# Nanobody contacts on a Fis-like protein

The target is a putative Fis-like DNA-binding protein from Gammaproteobacteria, possibly a single domain of it. The site is mostly helical, taking in the N-terminal helix, the loop and helix that follow it, and a helix end near the C-terminus.

Target sequence: MDRAVRHYFAQLQGEQPSQVYDMVLAEMEKPLLSVVLEYTRGNQTRAAEILGLNRGTLRKKLKAHGLMSE

Starting binder, a 126-residue nanobody (VHH): QVQLQESGGGLVQAGGSLRLSCAASGSIGGIVLMGWYRQAPGKEREFVAGINVFGSTFYADSVKGRFTISRDNAKNTVYLQMNSLKPEDTAVYYCAVTKKYAEPGEERRASTYSYWGQGTQVTVSS

A model of the two together, with the target as the first chain:
């Protein structure tokens, strides 16, 4: 992640950086959710508990990252 | 401000491979997401693949496992390696980029992308 963030700042070429916090958090969020789902063998209630999220919030994030089938 | 030049299209037999390239020039600083779309005659433009500034990749289900998107940061070029081509892949392929952050899932929306190339024709014969 350090290299990726450094690359972003290095390639700005005069553009103002923006929304960096949300952009980096979203990038880290996908592997976090994936690993916790694996740990709980797909049990979303336990995953939400481990992550400190309510189940509705977790489901929304899983769908957004493509970690949940419809 | 950002100019996109696609190349690598052509005619290929089913089962064959092609590699598309998209070179970005002009005011290219701050590009955070690059992607490929395609449009077959009489159909709507559809998302094919995307890659963000961190190297994360996104694929349409119809191409997953057959197409690979990549980028060369030094050349500001994005590539689409297309393997196991089918007649259904016949379309004009467009490169697109944006400097705006896209929330998870929005990488697949055409409205996310600010700059578009002219397109390159890919024809897959049976």

Numbering runs sequentially along each chain and follows no antibody scheme. All structures here were predicted and all outcomes come from scoring the modelled interface, with nothing confirmed by experiment. A script chose the changes, which were always to the binder, and each design was built on and compared with the baseline, the best design up to that point.

## The CDR loops around Y8, Q11 and M23

The first design combined I31->L, V32->I and Y101->L and was inferior by the score. In the starting binder, I31 in CDR1 only grazed target Q11, while V32 rested against target Y8 and M23. Y101 in CDR3 lay across target Q19, D22, M23 and A26, a surface that leucine may cover less well than a flat ring. The variant could not be placed reliably, so its new contacts were unknown.

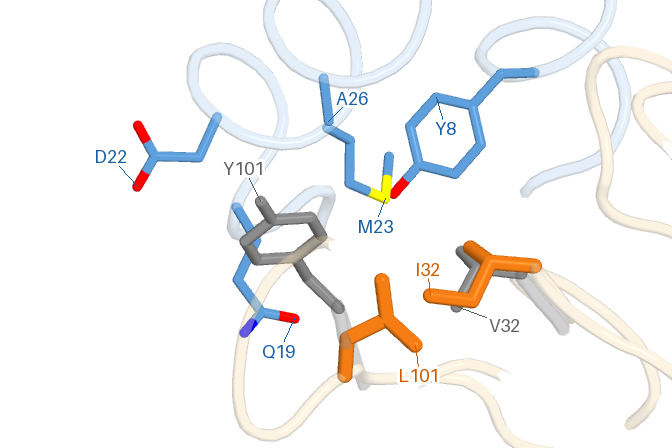
Y101->L and V32->I near target Y8, Q19, D22, M23 and A26, with old side chains in gray, new ones in orange and target residues in blue. Each close-up shows one of several predicted models, with close polar atoms joined by dashes; the description keeps to bonds found in a majority of the models.

With V32->W, F54->H and S56->H, the nanobody was expected to be a much weaker binder. In CDR2, F54 had touched target A4, M23 and E27, and S56 had hydrogen-bonded to E27. Tryptophan demands far more room than valine, and histidine is more polar than phenylalanine. Either could have disturbed the fit, but the model was too uncertain to show how.

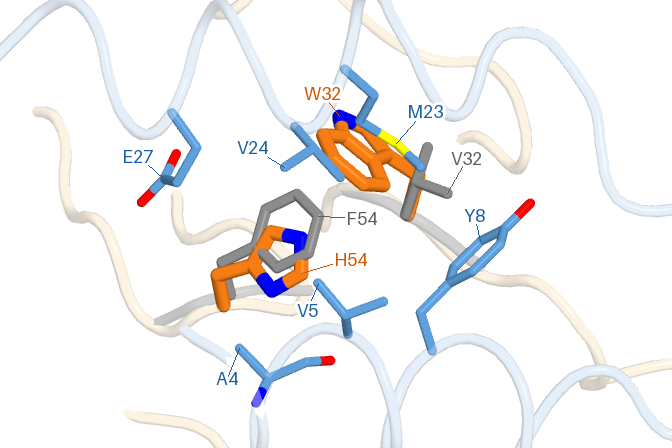
F54->H and V32->W, laid onto the earlier design's pose, with target A4, Y8, M23 and E27.

G29->N, made alone in CDR1, gave a design inferior by the score. The glycine had skimmed target Q11, L12, Q13 and E15, and the asparagine variant had no dependable binding geometry. Glycine adopts backbone shapes that are costly for other residues, which this loop may need.

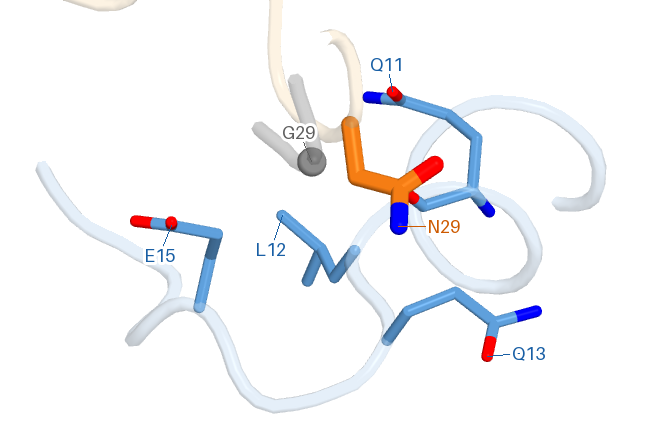
G29->N beside target Q11, L12, Q13 and E15.

A much weaker binder was predicted for G29->D, V53->L and F54->L together. Aspartate brought a negative charge to a position near target E15. The leucines replaced the valine that touched target Y8 and the ring that reached A4, M23 and E27. The model settled on no clear arrangement, and the three effects could not be separated.

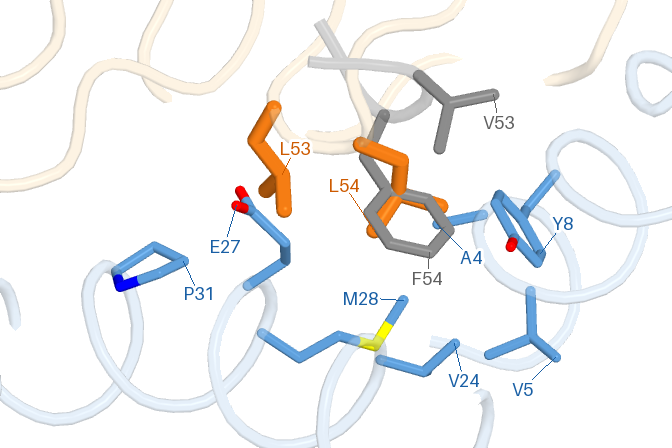
F54->L and V53->L near target A4, V5, Y8, V24 and E27.

The pair F54->V and G105->I was inferior by the score. Valine has less reach than the ring it replaced. In CDR3, G105 had formed a main-chain hydrogen bond with the backbone of target A64, an approach that a branched side chain might hinder. Both explanations were tentative, since the variant's placement was uncertain.

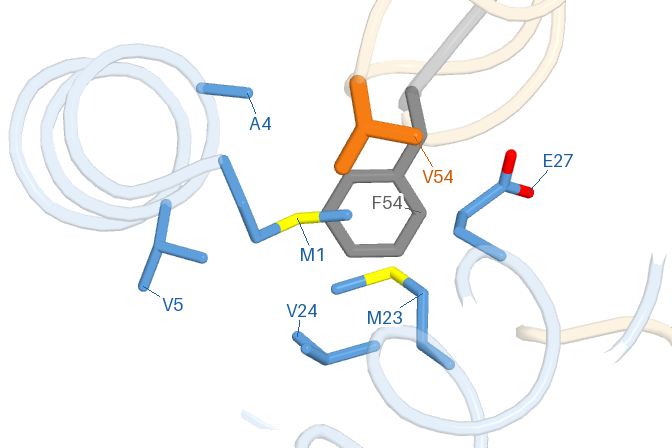
F54->V near target M1, A4, M23 and E27.

S56->T with Y101->F scored about level with the baseline, which stayed in place. Threonine kept a hydroxyl and the hydrogen bond to target E27, and phenylalanine covered the same Q19, D22, M23 and A26 surface as tyrosine. The tyrosine hydroxyl therefore seemed dispensable.

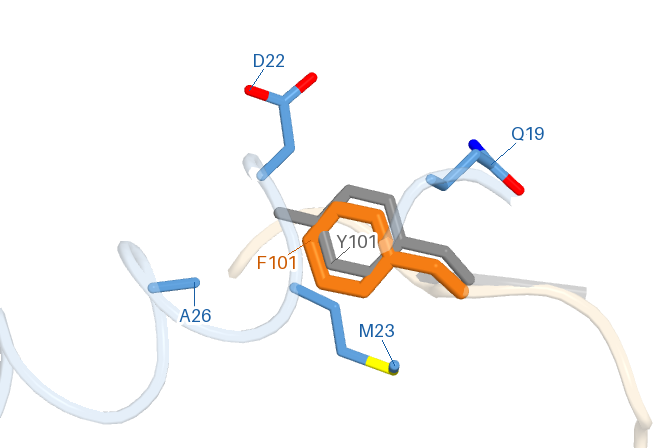
Y101->F against target Q19, D22, M23 and A26.

On its own, Y101->R was expected to make a weaker binder. Arginine might in principle pair with target D22, but no trustworthy complex emerged. A flexible, charged chain was probably a poor substitute for a ring lying on M23 and A26.

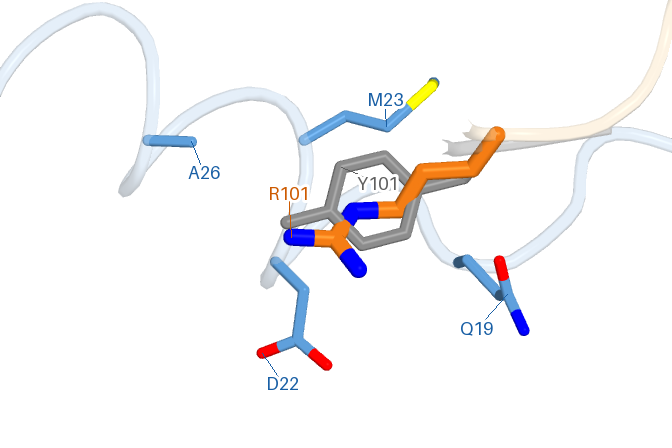
Y101->R near target Q19, D22, M23 and A26.

Combining G29->M and G105->F produced a design far inferior by the score. Both changes put bulk where glycine had approached the target, near Q11 to E15 in one case and A64 in the other. Crowding or altered loop shapes were plausible causes, though the binder's position was unresolved.

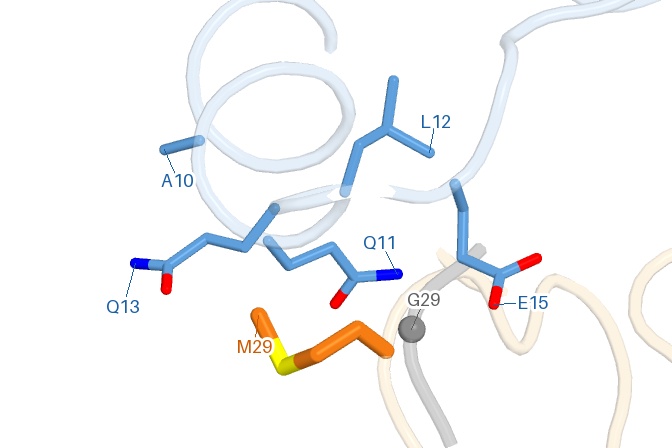
G29->M near target Q11, L12, Q13 and E15.

I31->L alone left the score essentially unchanged and was not kept. Like isoleucine, leucine only brushed target Q11. This suggested that the first design's loss came from V32->I, Y101->L or the combination.

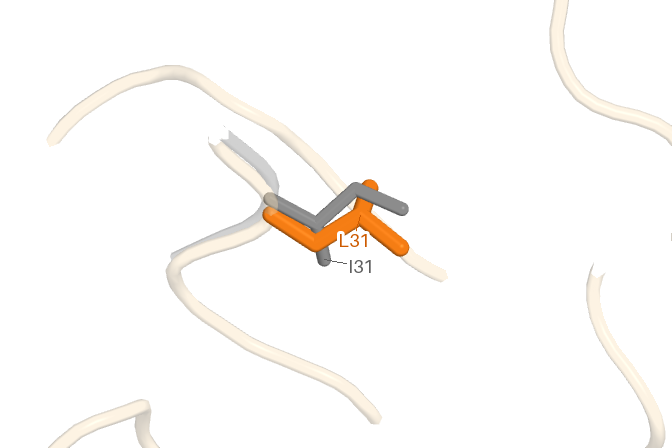
I31->L, with no target residue close enough to be drawn.

The single change P104->L yielded a predicted weaker binder. The CDR3 proline had nestled against target A26, A64 and H65, whereas the leucine variant could not be docked with certainty. Leucine is also nonpolar, so the loss may have come from giving up proline's compact shape or its restraint on the backbone.

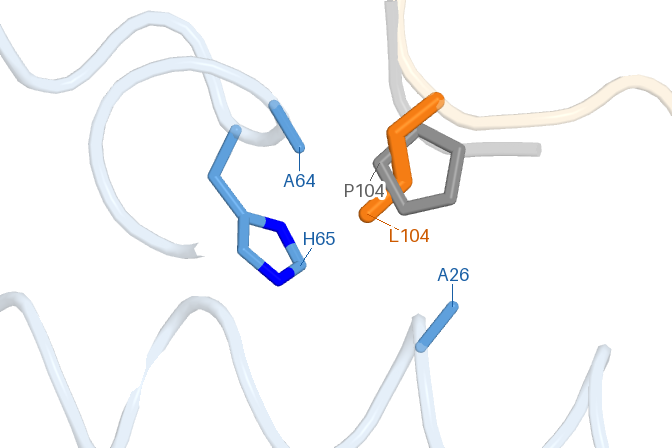
P104->L near target A26, A64 and H65.

## The N-terminal helix and the E15 loop

G30->S with V53->W was superior by the score and became the baseline. Binder G30 had hydrogen-bonded to target Q11 through its backbone. Serine instead lay against target E15 and bonded to it through both backbone and side chain, a natural pairing of hydroxyl and carboxylate. Where V53 had reached only Y8, tryptophan spread over target A4, V5, Y8, M23, V24 and E27, a largely nonpolar patch suited to a broad ring.

Other contacts shifted too. The backbone of binder G29 gained a bond to E15, Y101 gained a backbone hydrogen bond with Q19, and F54 traded M23 for M1. V32 left Y8, and K99 lost its packing against E15 but kept their salt bridge. Both changes made new contacts, so neither could take sole credit.

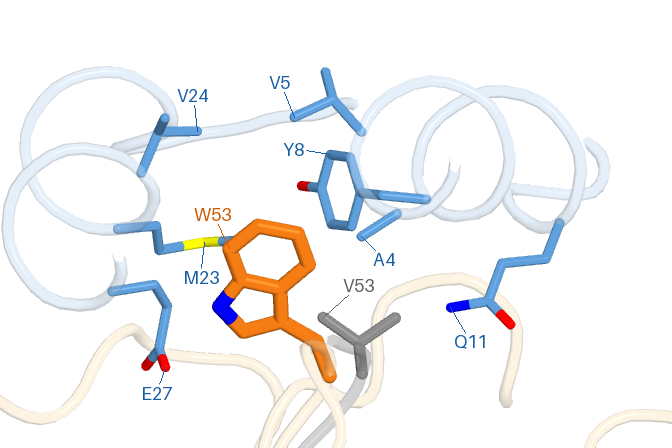
V53->W among target A4, V5, Y8, M23, V24 and E27.

## CDR3 along Q19 to A26 and A64

G105->A was expected to give a stronger binder and was carried forward. Alanine preserved the backbone-to-backbone hydrogen bond with target A64, while binder E103 took over from P104 in touching that residue. The methyl group may have steadied the loop without obstructing its approach.

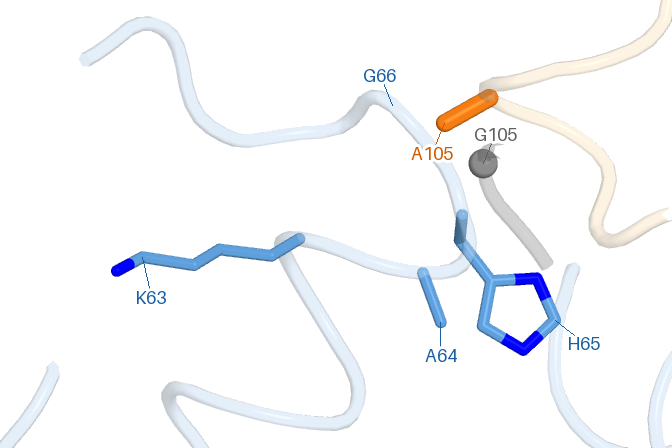
G105->A beside target K63, A64, H65 and G66.

The design carrying M34->T and Y101->H was superior by the score, and both changes joined the baseline. Neither residue at CDR1 position 34 had a consistent contact with the target. Histidine kept the backbone bond with target Q19 and still lay on Q19, D22 and M23, but no longer reached A26. A smaller, polar ring may suit these partly polar surroundings, although the contacts did not explain the gain and position 34 could have acted indirectly.

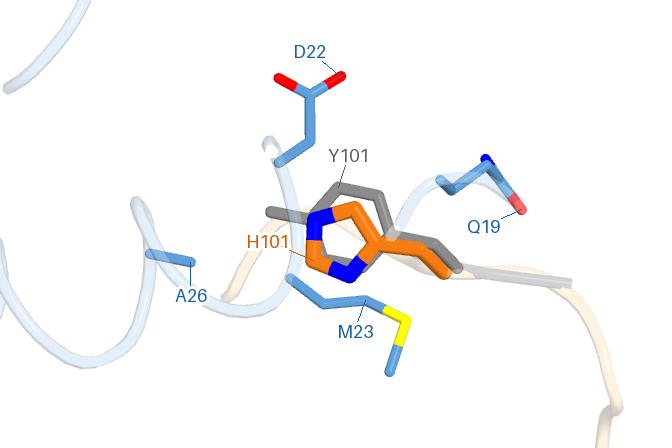
Y101->H near target Q19, D22, M23 and A26.

## CDR1 at Q11 and E15

Introducing G29->I and A105->T made the design far inferior by the score. In the baseline, the G29 backbone bonded to target Q11 and E15, and the A105 backbone to A64. Both replacements branch right next to the main chain and may have strained these close approaches. No reliable complex was available to check this.

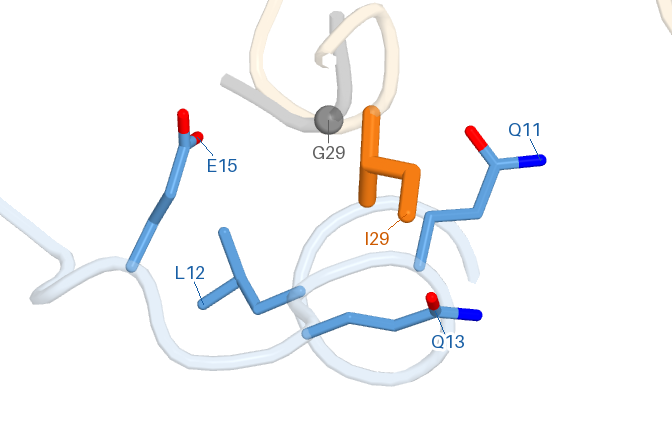
G29->I near target Q11, L12, Q13 and E15.

For G29->Y with F54->G, the prediction was a much weaker binder. Tyrosine retained the backbone bonds to target Q11 and E15 and added contact with L12, Q13 and E15, and binder A105 came to rest on A64. However, removing the F54 ring gave up target M1 and A4 and left only a faint touch on E27. Binder S30 no longer pressed against E15, the K99 salt bridge disappeared, and framework N73 left target H7. These losses apparently outweighed the added surface.

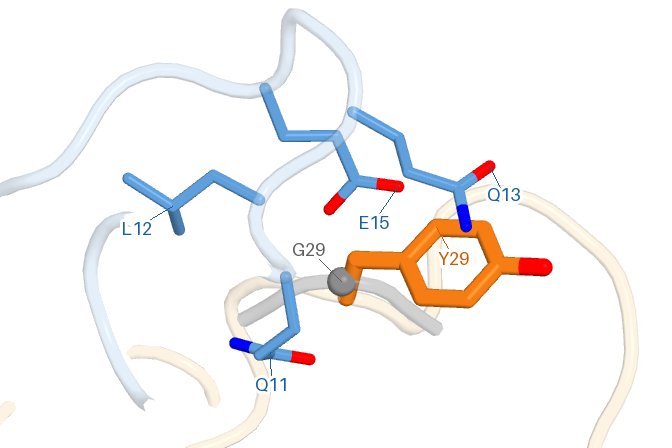
G29->Y against target Q11, L12, Q13 and E15.

G29->S and E103->L together were far inferior by the score. Serine kept both backbone bonds, added a hydrogen bond to the main chain of target Q11, and touched Q11, L12 and E15. Leucine met target A64 as glutamate had, while binder A105 gained contact with A64 and P104 lost A26. The contacts did not account for so large a drop, though a backbone preference for glycine at 29 would fit it.

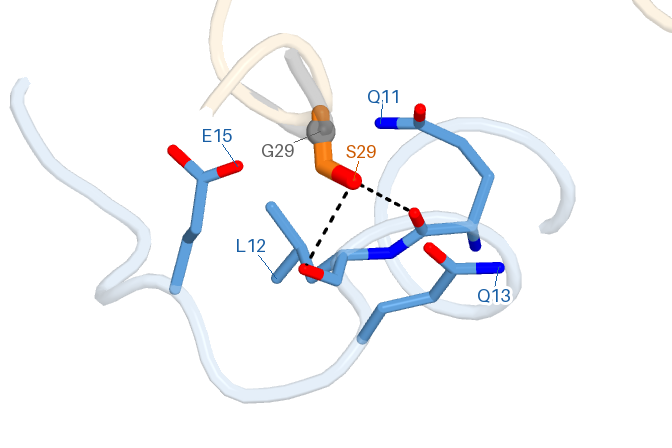
G29->S beside target Q11, L12, Q13 and E15.

## The surface around K30, A64 and H65

S56->Y, K100->T and E103->M gave a predicted stronger binder, which became the baseline. Tyrosine exchanged serine's hydrogen bond to target E27 for a position against target K30, whose long side chain can lie along a ring. Position 100 only grazed Q19 before and after. Methionine extended the A64 contact of E103 to target A26 and H65, plausibly because a flexible, uncharged chain could settle among them. Binder A105 gained contact with A64 and P104 lost A26. The share of each change was unknown.

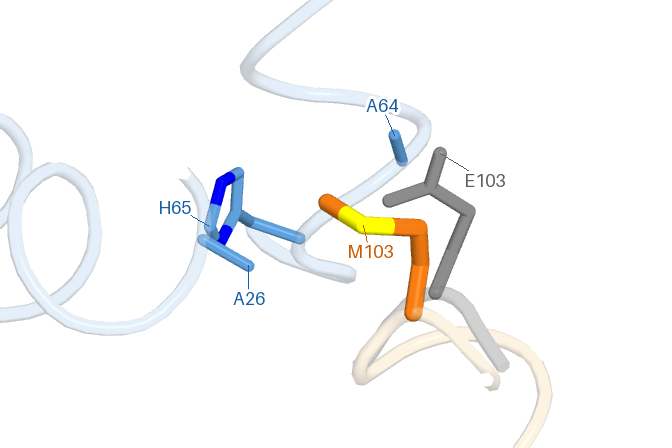
E103->M against target A26, A64 and H65.

The set I28->G, T100->H and P104->F proved far inferior by the score. Positions 28 and 100 remained marginal, near target E15 and Q19 respectively. Proline had by now been touching target K30 and H65, and phenylalanine added A26 and E27. Yet binder G29 lost its bond to Q11, A105 stopped resting on A64, and Y56 swapped its packing on K30 for a hydrogen bond. Replacing the proline and adding a glycine may have loosened both loops.

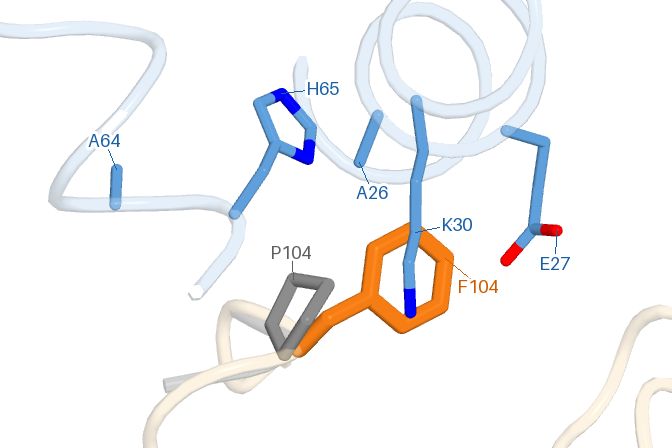
P104->F among target A26, E27, K30, A64 and H65.

S30->G with A105->P was expected to be a much weaker binder. Glycine returned to a backbone bond with target Q11 and gave up the serine's hold on E15. Proline, which has no amide hydrogen to donate, lost both the bond and the contact with target A64. Binder G29 also lost its bonds to Q11 and E15, and W53 slipped off target Y8 as V32 regained it. Attachments in all three loops had thus suffered.

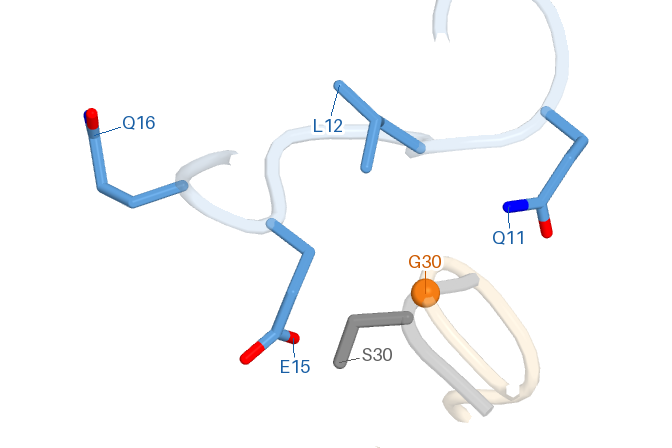
S30->G near target Q11, L12, E15 and Q16.

## The interface as a whole

The best design carried G30->S, M34->T, V53->W, S56->Y, K100->T, Y101->H, E103->M and G105->A. It was far superior to the starting binder by the score, and its interface was predicted with confidence.

Its sequence: QVQLQESGGGLVQAGGSLRLSCAASGSIGSIVLTGWYRQAPGKEREFVAGINWFGYTFYADSVKGRFTISRDNAKNTVYLQMNSLKPEDTAVYYCAVTKTHAMPAEERRASTYSYWGQGTQVTVSS

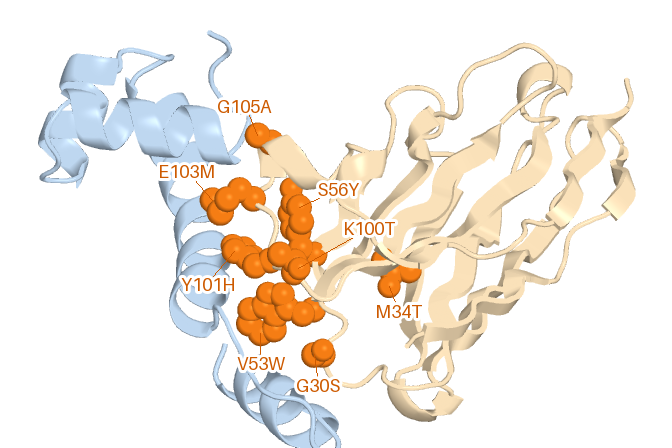
The whole final complex, with the target in pale blue, the binder in pale orange and side chains that differ from the start as orange spheres.

In CDR2, the predictions favored large aromatic side chains: W53 on the target patch around V5, Y8, M23 and V24, F54 against M1, A4 and E27, and Y56 along K30. Polar partners complemented them, with binder N52 bonding to target E27 and framework N73 to H7.

In CDR1, they favored glycine at 29 with its backbone bonded to target Q11 and E15, a small hydroxyl at 30 for E15, and valine at 32 against M23. Binder K99 supplied a positive charge for E15. Further along CDR3, they favored a ring at 101 over target Q19, D22 and M23, methionine at 103 among A26, A64 and H65, proline at 104, and alanine at 105 with its backbone bonded to A64.

The predictions argued against replacing binder G29, F54 or P104, placing arginine at 101, or going beyond alanine in size at 105. Of these, only G29->N, Y101->R and P104->L were tested alone, so the other warnings were less certain. Extra contacts at one position were a poor guide, and the favored designs added coverage while preserving the backbone bond to target A64 and the salt bridge to E15.